# Tuning a nanobody interface against a Spirochaetota thioredoxin

The target is a thioredoxin from Spirochaetota: MIQKLNAEQCGQAMKDGEFDAAIRNAAARVAIILTQSWCPQWPMMRSWLEKGAQEAGAEVFFVEYDREAFFEPFMAFKEDTLGNRNVPYVRYYRDGSLVAQSNYLAKDGFVKNFSR

The starting binder is a 126-residue nanobody (VHH): QVQLVESGGGLVQAGGSLRLSCAASGRTSRLYAMGWFRQAQGKEREFVATIILDDGSTYYTNSVKGRFTISRDDATNTVYLQMNSLKPEDTAIYYCAASREYFGDYYYLPGPYAYWGQGTQVTVSS

A model of the two together, with the target as the first chain:
């Protein structure tokens, strides 16, 4: 399943420096994708993302933060706290623990990152 | 939290020159790039030029290459667009834009630029 992060979830992440345990433990494998609507690699990723999530047995959360009221502070959080200045940016969790991070990868690379 | 203020627009005859300035203020230490877009009446905003603040690399749309030069003054957080050999087709509102995010080859898209000025009118008469 692919779900959009809401403002409360993004606000909590900014406050605490990490996404809440309820999100990170939504399944045994979770991906959180931070992206912007202008990025051509995001639609490319979207085209296979449901199949990739199914193959990985993962729940997927995303936010197009450039379309949110919290755009600037969330962008700063992503860049300054999470340490990534590219889009899309993917965080991979297994049993609630971050096991990998990446920018754009094709479906097979996305699936493999849960085994790291 | 970054403000951009353009200046230097105006009316000029074809073949003439103008220099646009864009002063950045606020939280400028994280800016990656500053550049210029323009919008002619009835058209979409289009890329003109950008400069990467870290290494000084510059990029231009084809129609302005050899005529326009983007440069910067690090001491004042100001970027300039020197426009020479102006043509009536250059008539537009010119917008300064700035980015924090890296954009790779997508420097020509407006989306990566989170900060925009109010625009300055450039009119080139025959």
């Amino acid at each position: 399943m692919i779900q959009k992060l809401n403002a409360e979830q993004c606000g909590q992440a900014m406050k605490d420096g990490e996404f809440d345990a309820a999100i990170r433990n939504a399944a045994a494998r979770v991906a959180i994708i931070l992206t912007q609507s202008w990025c051509p690699q995001w639609p490319m990723m979207r085209s296979w993302l449901e199949k990739g999530a199914q193959e990985a047995g993962a729940e997927v959360f995303f936010v197009e933060y450039d379309r949110e009221a919290f755009f600037e502070p969330f962008m700063a959080f992503k860049e300054d706290t999470l340490g990534n200045r590219n889009v899309p940016y993917v965080r991979y969790y297994r049993d609630g623990s971050l096991v990998a991070q990446s920018n754009y990868l094709a479906k097979d690379g996305f699936v493999k990152n849960f085994s790291r | 939290q970054v403000q951009l203020v353009e200046s230097g627009g105006g009316l000029v005859q074809a073949g003439g020159s103008l220099r646009l300035s864009c002063a950045a203020s606020g939280r400028t230490s994280r800016l990656y790039a500053m550049g210029w877009f323009r919008q002619a009446q009835g058209k979409e905003r289009e890329f003109v030029a950008t400069i990467i603040l870290d290494d000084g690399s510059t990029y231009y749309t084809n129609s302005v290459k050899g005529r326009f030069t983007i440069s910067r003054d690090d001491a004042t957080n100001t970027v300039y667009l020197q426009m020479n050999s102006l043509k009536p087709e250059d008539t537009a509102i010119y917008y300064c834009a700035a980015s924090r995010e890296y954009f790779g080859d997508y420097y020509y898209l407006p989306g990566p630029y989170a900060y925009w000025g109010q625009g300055t009118q450039v009119t080139v008469s025959s």

Numbering runs sequentially along each chain and follows no antibody scheme. The target site combines loop residues Q36, W38 and R85 to V87 with helical residues P40, Q41, F71, E72, M75 and K78 to D80. It offers nonpolar surface around W38 and M75, alongside several charges. The nanobody engages it mostly through CDR3, where R100 forms salt bridges with target E79 and D80, while R30 in CDR1 also pairs with D80.

All structures and binding effects here are computed predictions, so they may be mistaken.

## 1. Y106->I

Putting isoleucine at this CDR3 position decreases predicted affinity relative to the starting design. Both side chains rest against target W38 and P40, so the contacts alone don't explain the loss. A flat ring may fit those two rings better than a short, branched chain does.

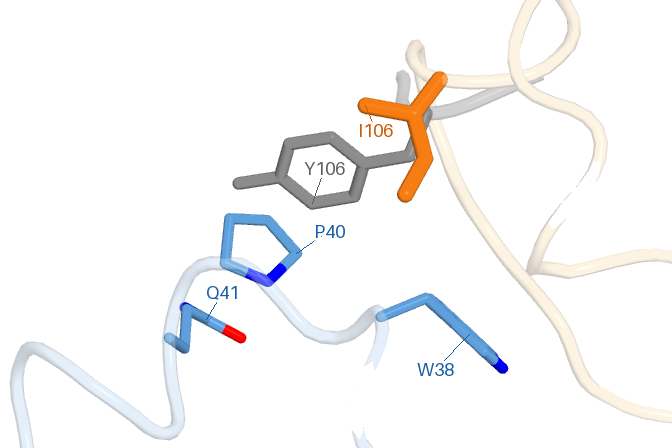
Y106->I beside target W38, P40 and Q41, with the old side chain in gray, the new one in orange and target residues in blue. Each close-up shows one of several predicted models, with close polar atoms joined by dashes; the text follows the consensus of the predictions, so the two can differ.

## 2. Y115->H

Predicted affinity also decreases with histidine at the end of CDR3. The tyrosine lies against target E72 and hydrogen bonds to it, whereas histidine hardly reaches it. Binder R100 loses contact with target A76 as well. Histidine can donate a hydrogen bond, but it is probably too short to stand in for this hydroxyl.

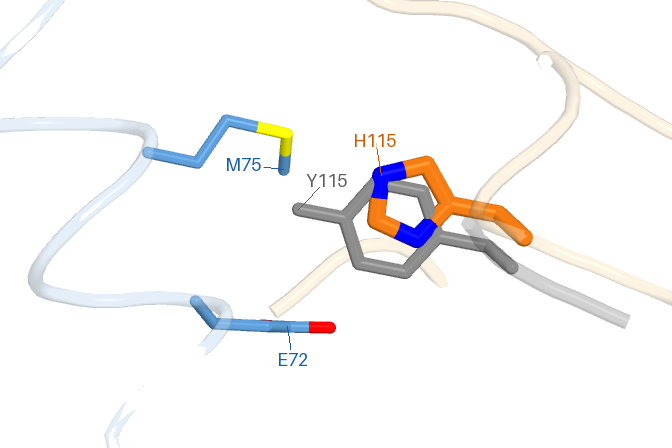
Y115->H with target E72 and M75.

## 3. P112->L

Replacing this CDR3 proline with leucine sharply decreases predicted affinity. Proline sits against target W38, but the variant cannot be placed reliably on the target, so its contacts are unknown. The longer side chain may not fit beside the tryptophan.

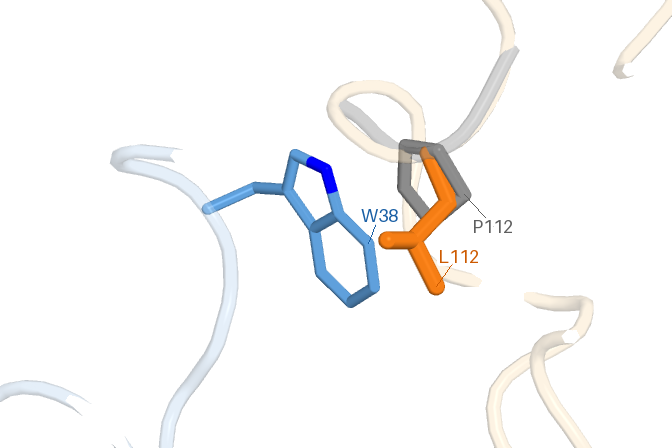
P112->L laid onto the earlier design's pose, next to target W38.

## 4. G111->N

One position earlier in CDR3, asparagine causes a large decrease in predicted affinity. The glycine only grazes target Q36 and W38, and no dependable binding mode emerges for the variant. Glycine can matter despite making little contact, perhaps here by allowing a tight turn or a close approach.

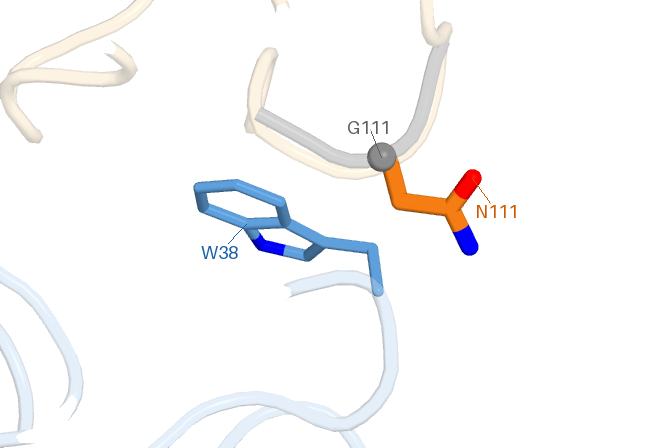
G111->N beside target W38.

## 5. P112->Y

With tyrosine at binder position 112, predicted affinity again decreases steeply. An aromatic ring could in principle stack on target W38, where the proline rests, but the modelled complex is too uncertain to show any such contact. Together with step 3, this suggests that space is limited.

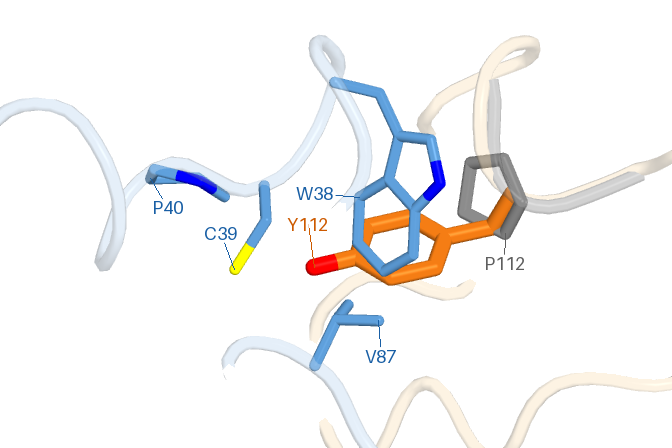
P112->Y overlaid on the earlier design's pose, with target W38, C39, P40 and V87.

## 6. Y32->L

This CDR1 replacement decreases predicted affinity. Leucine settles against target R85, which the tyrosine only brushes, but binder Y102 loses a hydrogen bond to that same arginine. The added packing apparently fails to make up for the lost polar contact.

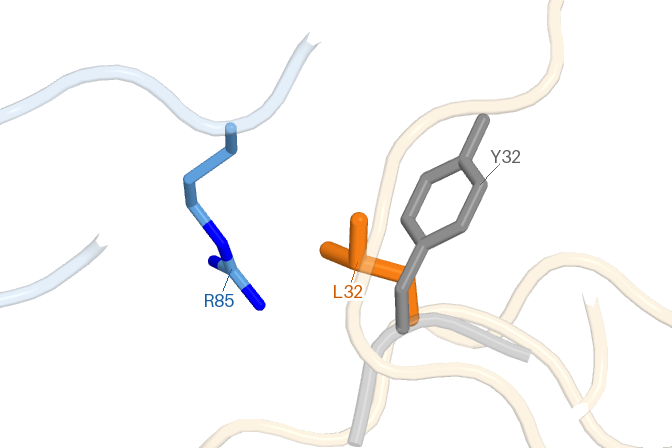
Y32->L next to target R85.

## 7. P112->G

Glycine at binder position 112 increases predicted affinity, and this variant takes over from the starting design as the current lead. The proline's contact with target W38 mostly disappears, and binder Y106 also leaves that ring. In exchange, binder F103 packs against W38 and the backbone of binder G111 hydrogen bonds to it.

Given the losses with leucine and tyrosine, the likely explanation is that a small, flexible residue lets CDR3 resettle around the tryptophan.

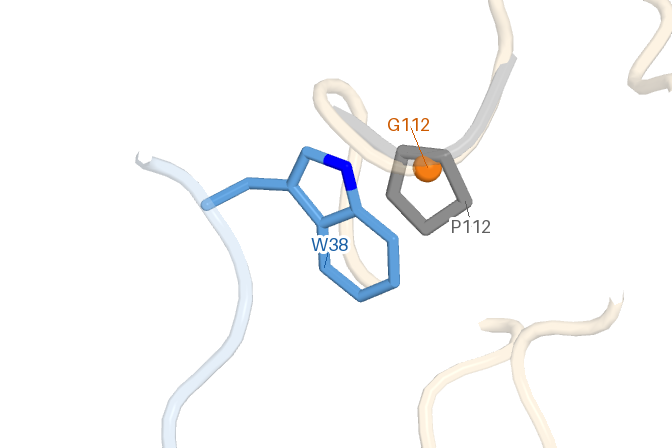
P112->G beside target W38.

## 8. Y102->H

Predicted affinity is essentially unchanged by this CDR3 replacement, so the current lead keeps tyrosine. Histidine retains the backbone-to-backbone hydrogen bond with target R85 and still lies against it, but gives up a further hydrogen bond to R85 and the packing against target N86. The retained contacts may be the ones that matter most, which also cautions against blaming step 6 entirely on one hydrogen bond.

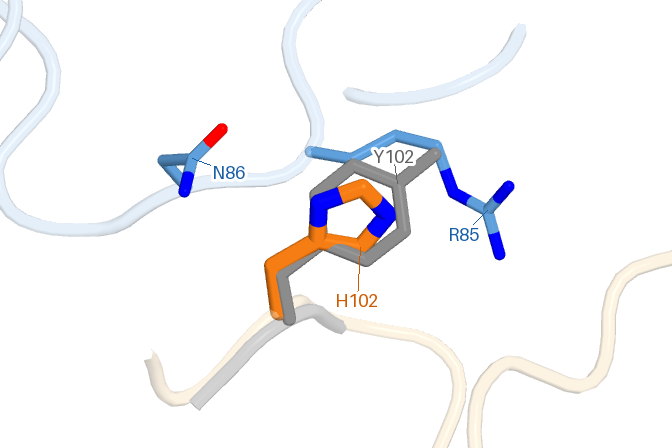
Y102->H with target R85 and N86.

## 9. G111->L

Leucine at binder position 111 strongly decreases predicted affinity. The glycine's backbone hydrogen bond to target W38 gives way to side-chain packing, and binder Y106 returns to that ring. Since both polar asparagine and nonpolar leucine fare badly, the trouble is probably having a side chain here at all.

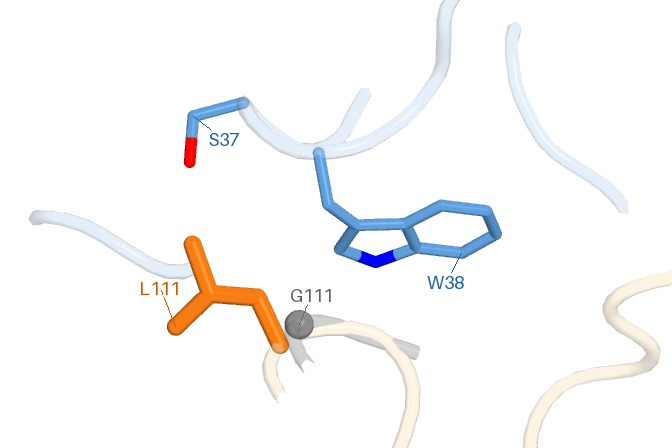
G111->L near target S37 and W38.

## 10. E101->F

A large decrease in predicted affinity follows when this CDR3 glutamate becomes phenylalanine. On the target, the glutamate hydrogen bonds to Q36 and Y65, forms a salt bridge with K78, and touches M75 and the similarly charged E79. The variant has no trustworthy pose to compare. Lost polar contacts or the rigid ring's bulk could be responsible.

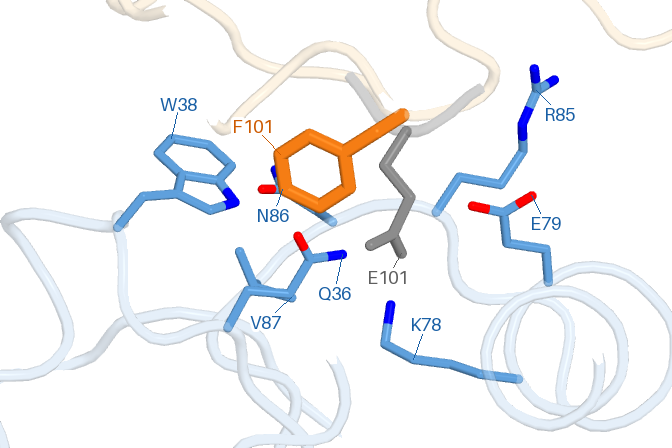
E101->F among target Q36, W38, K78, E79, R85, N86 and V87.

## 11. E101->L

Leucine at the same position increases predicted affinity and joins G112 in the current lead. It trades the glutamate's partners for packing against target W38, R85, N86 and V87, and binder L109 gains contact with W38. The gain comes despite losing the salt bridge from binder R30 to target D80, along with the contacts of binder R100 and Y102 with target A76 and N86, respectively.

The glutamate's polar network is therefore dispensable in the model. Leucine plausibly helps by filling space against the target loops and removing a negative charge near target E79, and shape now looks like the better explanation for step 10.

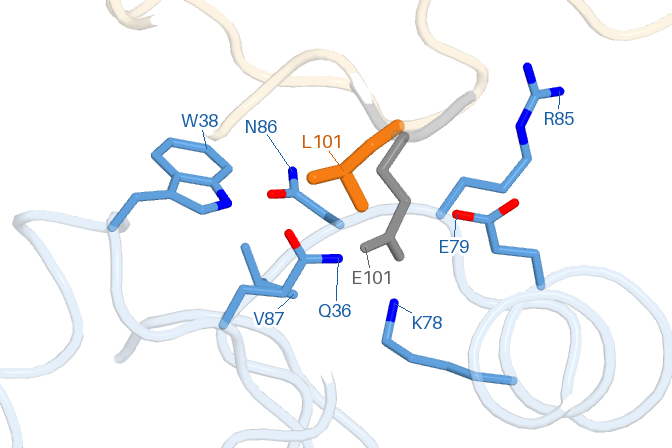
E101->L among target Q36, W38, K78, E79, R85, N86 and V87.

## 12. L109->G

Removing this CDR3 side chain decreases predicted affinity by a wide margin. Leucine covers target W38 and P40, while glycine makes no lasting contact. A backbone hydrogen bond from binder framework residue Q1 to target E72 also goes. Unlike position 112, this position seems to need its nonpolar bulk.

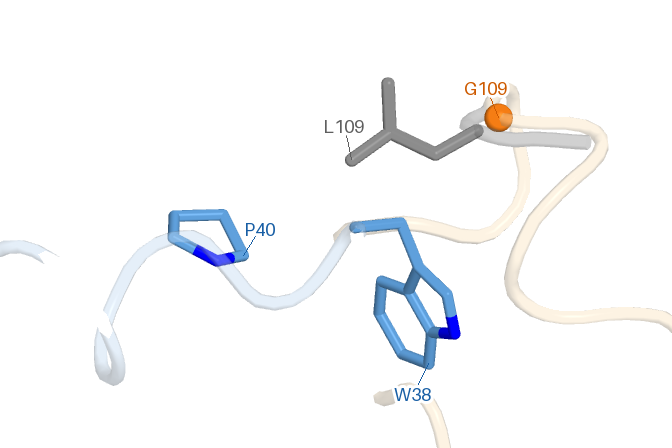
L109->G beside target W38 and P40.

## 13. A114->Y

Predicted affinity increases with tyrosine near the end of CDR3, and the replacement is carried forward with L101 and G112. Alanine touches only target M75, whereas tyrosine spreads across F71, E72 and M75 and hydrogen bonds to E72. A ring with a polar tip appears well suited to this nonpolar patch with an acidic edge. That seemingly outweighs the loss of binder Q1's backbone hydrogen bond to E72 and the approach of binder R100 to positively charged target R85.

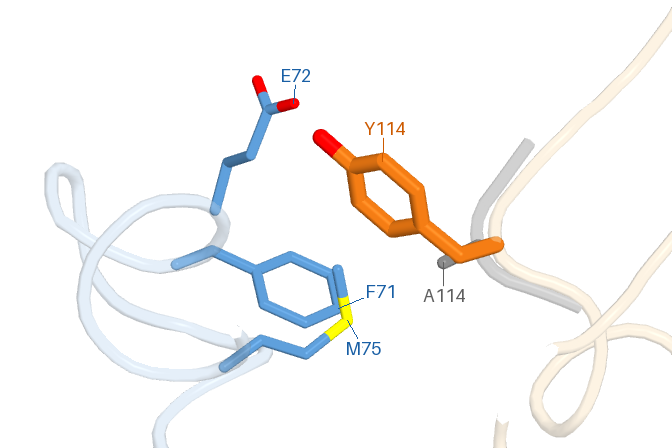
A114->Y with target F71, E72 and M75.

## 14. L101->Y

Changing binder L101 to tyrosine sharply decreases predicted affinity. Of the leucine's target partners, only W38 remains, with R85, N86 and V87 dropping away. Binder R100 also loses its salt bridge to target D80, and binder Y102 its backbone hydrogen bond to target N86. As with phenylalanine, the ring is probably too large or rigid, and here it appears to displace its neighbours.

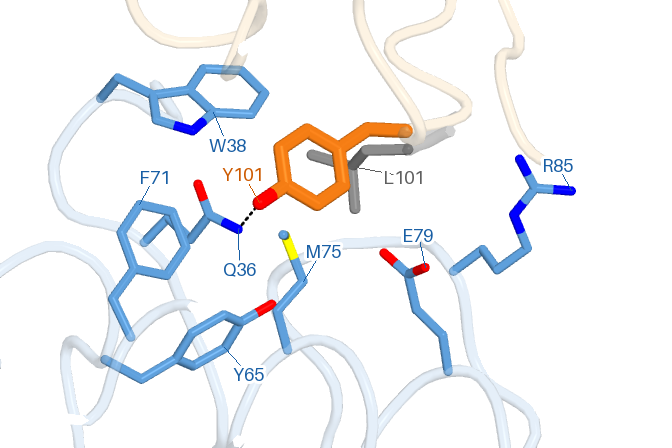
L101->Y among target Q36, W38, Y65, F71, M75, E79 and R85.

## 15. Y106->R

Arginine at binder position 106 leaves predicted affinity about level, so tyrosine stays. In the current lead, the tyrosine rests on target P40 and Q41. Arginine lies along target W38 and P40 and hydrogen bonds to Q41, N86 and the backbone of V87. The cost of desolvating and ordering a long, charged side chain may cancel those extra bonds.

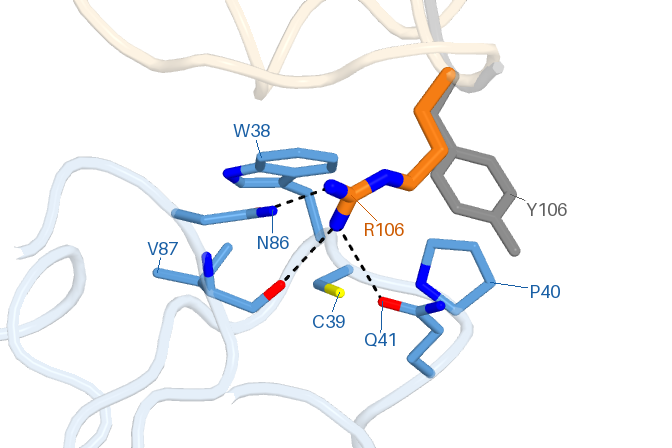
Y106->R with target W38, C39, P40, Q41, N86 and V87.

## The final design and what the target wants

The best design combines E101->L, P112->G and A114->Y: QVQLVESGGGLVQAGGSLRLSCAASGRTSRLYAMGWFRQAQGKEREFVATIILDDGSTYYTNSVKGRFTISRDDATNTVYLQMNSLKPEDTAIYYCAASRLYFGDYYYLPGGYYYWGQGTQVTVSS

Its predicted affinity is far higher than that of the starting design, and its interface is modelled with confidence. The salt bridge from binder R30 to target D80, lost in step 11, is present again.

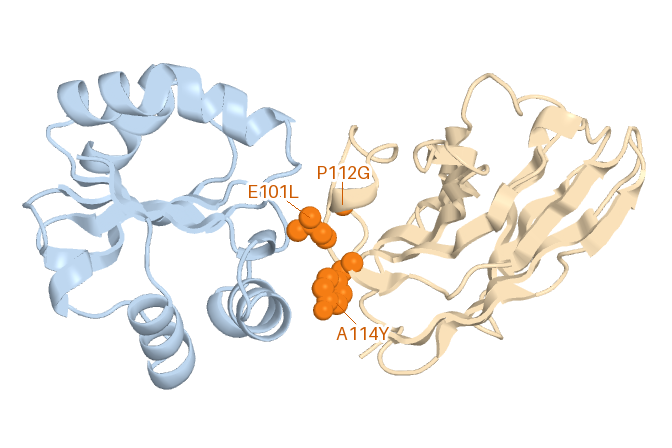
The final complex, with the target in pale blue, the binder in pale orange and the side chains that differ from the start as orange spheres.

The predictions favor a CDR3 that fits closely around target W38. That means leucine at binder position 101 reaching W38 and the R85 to V87 loop, leucine at 109 covering W38 and P40, and glycines at 111 and 112 to let the backbone approach. On the target helix, they favor tyrosine at binder position 114 across F71, E72 and M75. Binder R30 and R100 supply positive charge for the acidic target pair E79 and D80, while binder Y102 pairs its backbone with target R85.

Histidine is tolerated at binder position 102 and arginine at 106, with no predicted gain. The predictions argue most strongly against aromatic rings at 101, side chains at 111, bulky residues at 112 and stripping the side chain from 109. They also prefer the binder's tyrosines to leucine at 32, isoleucine at 106 and histidine at 115.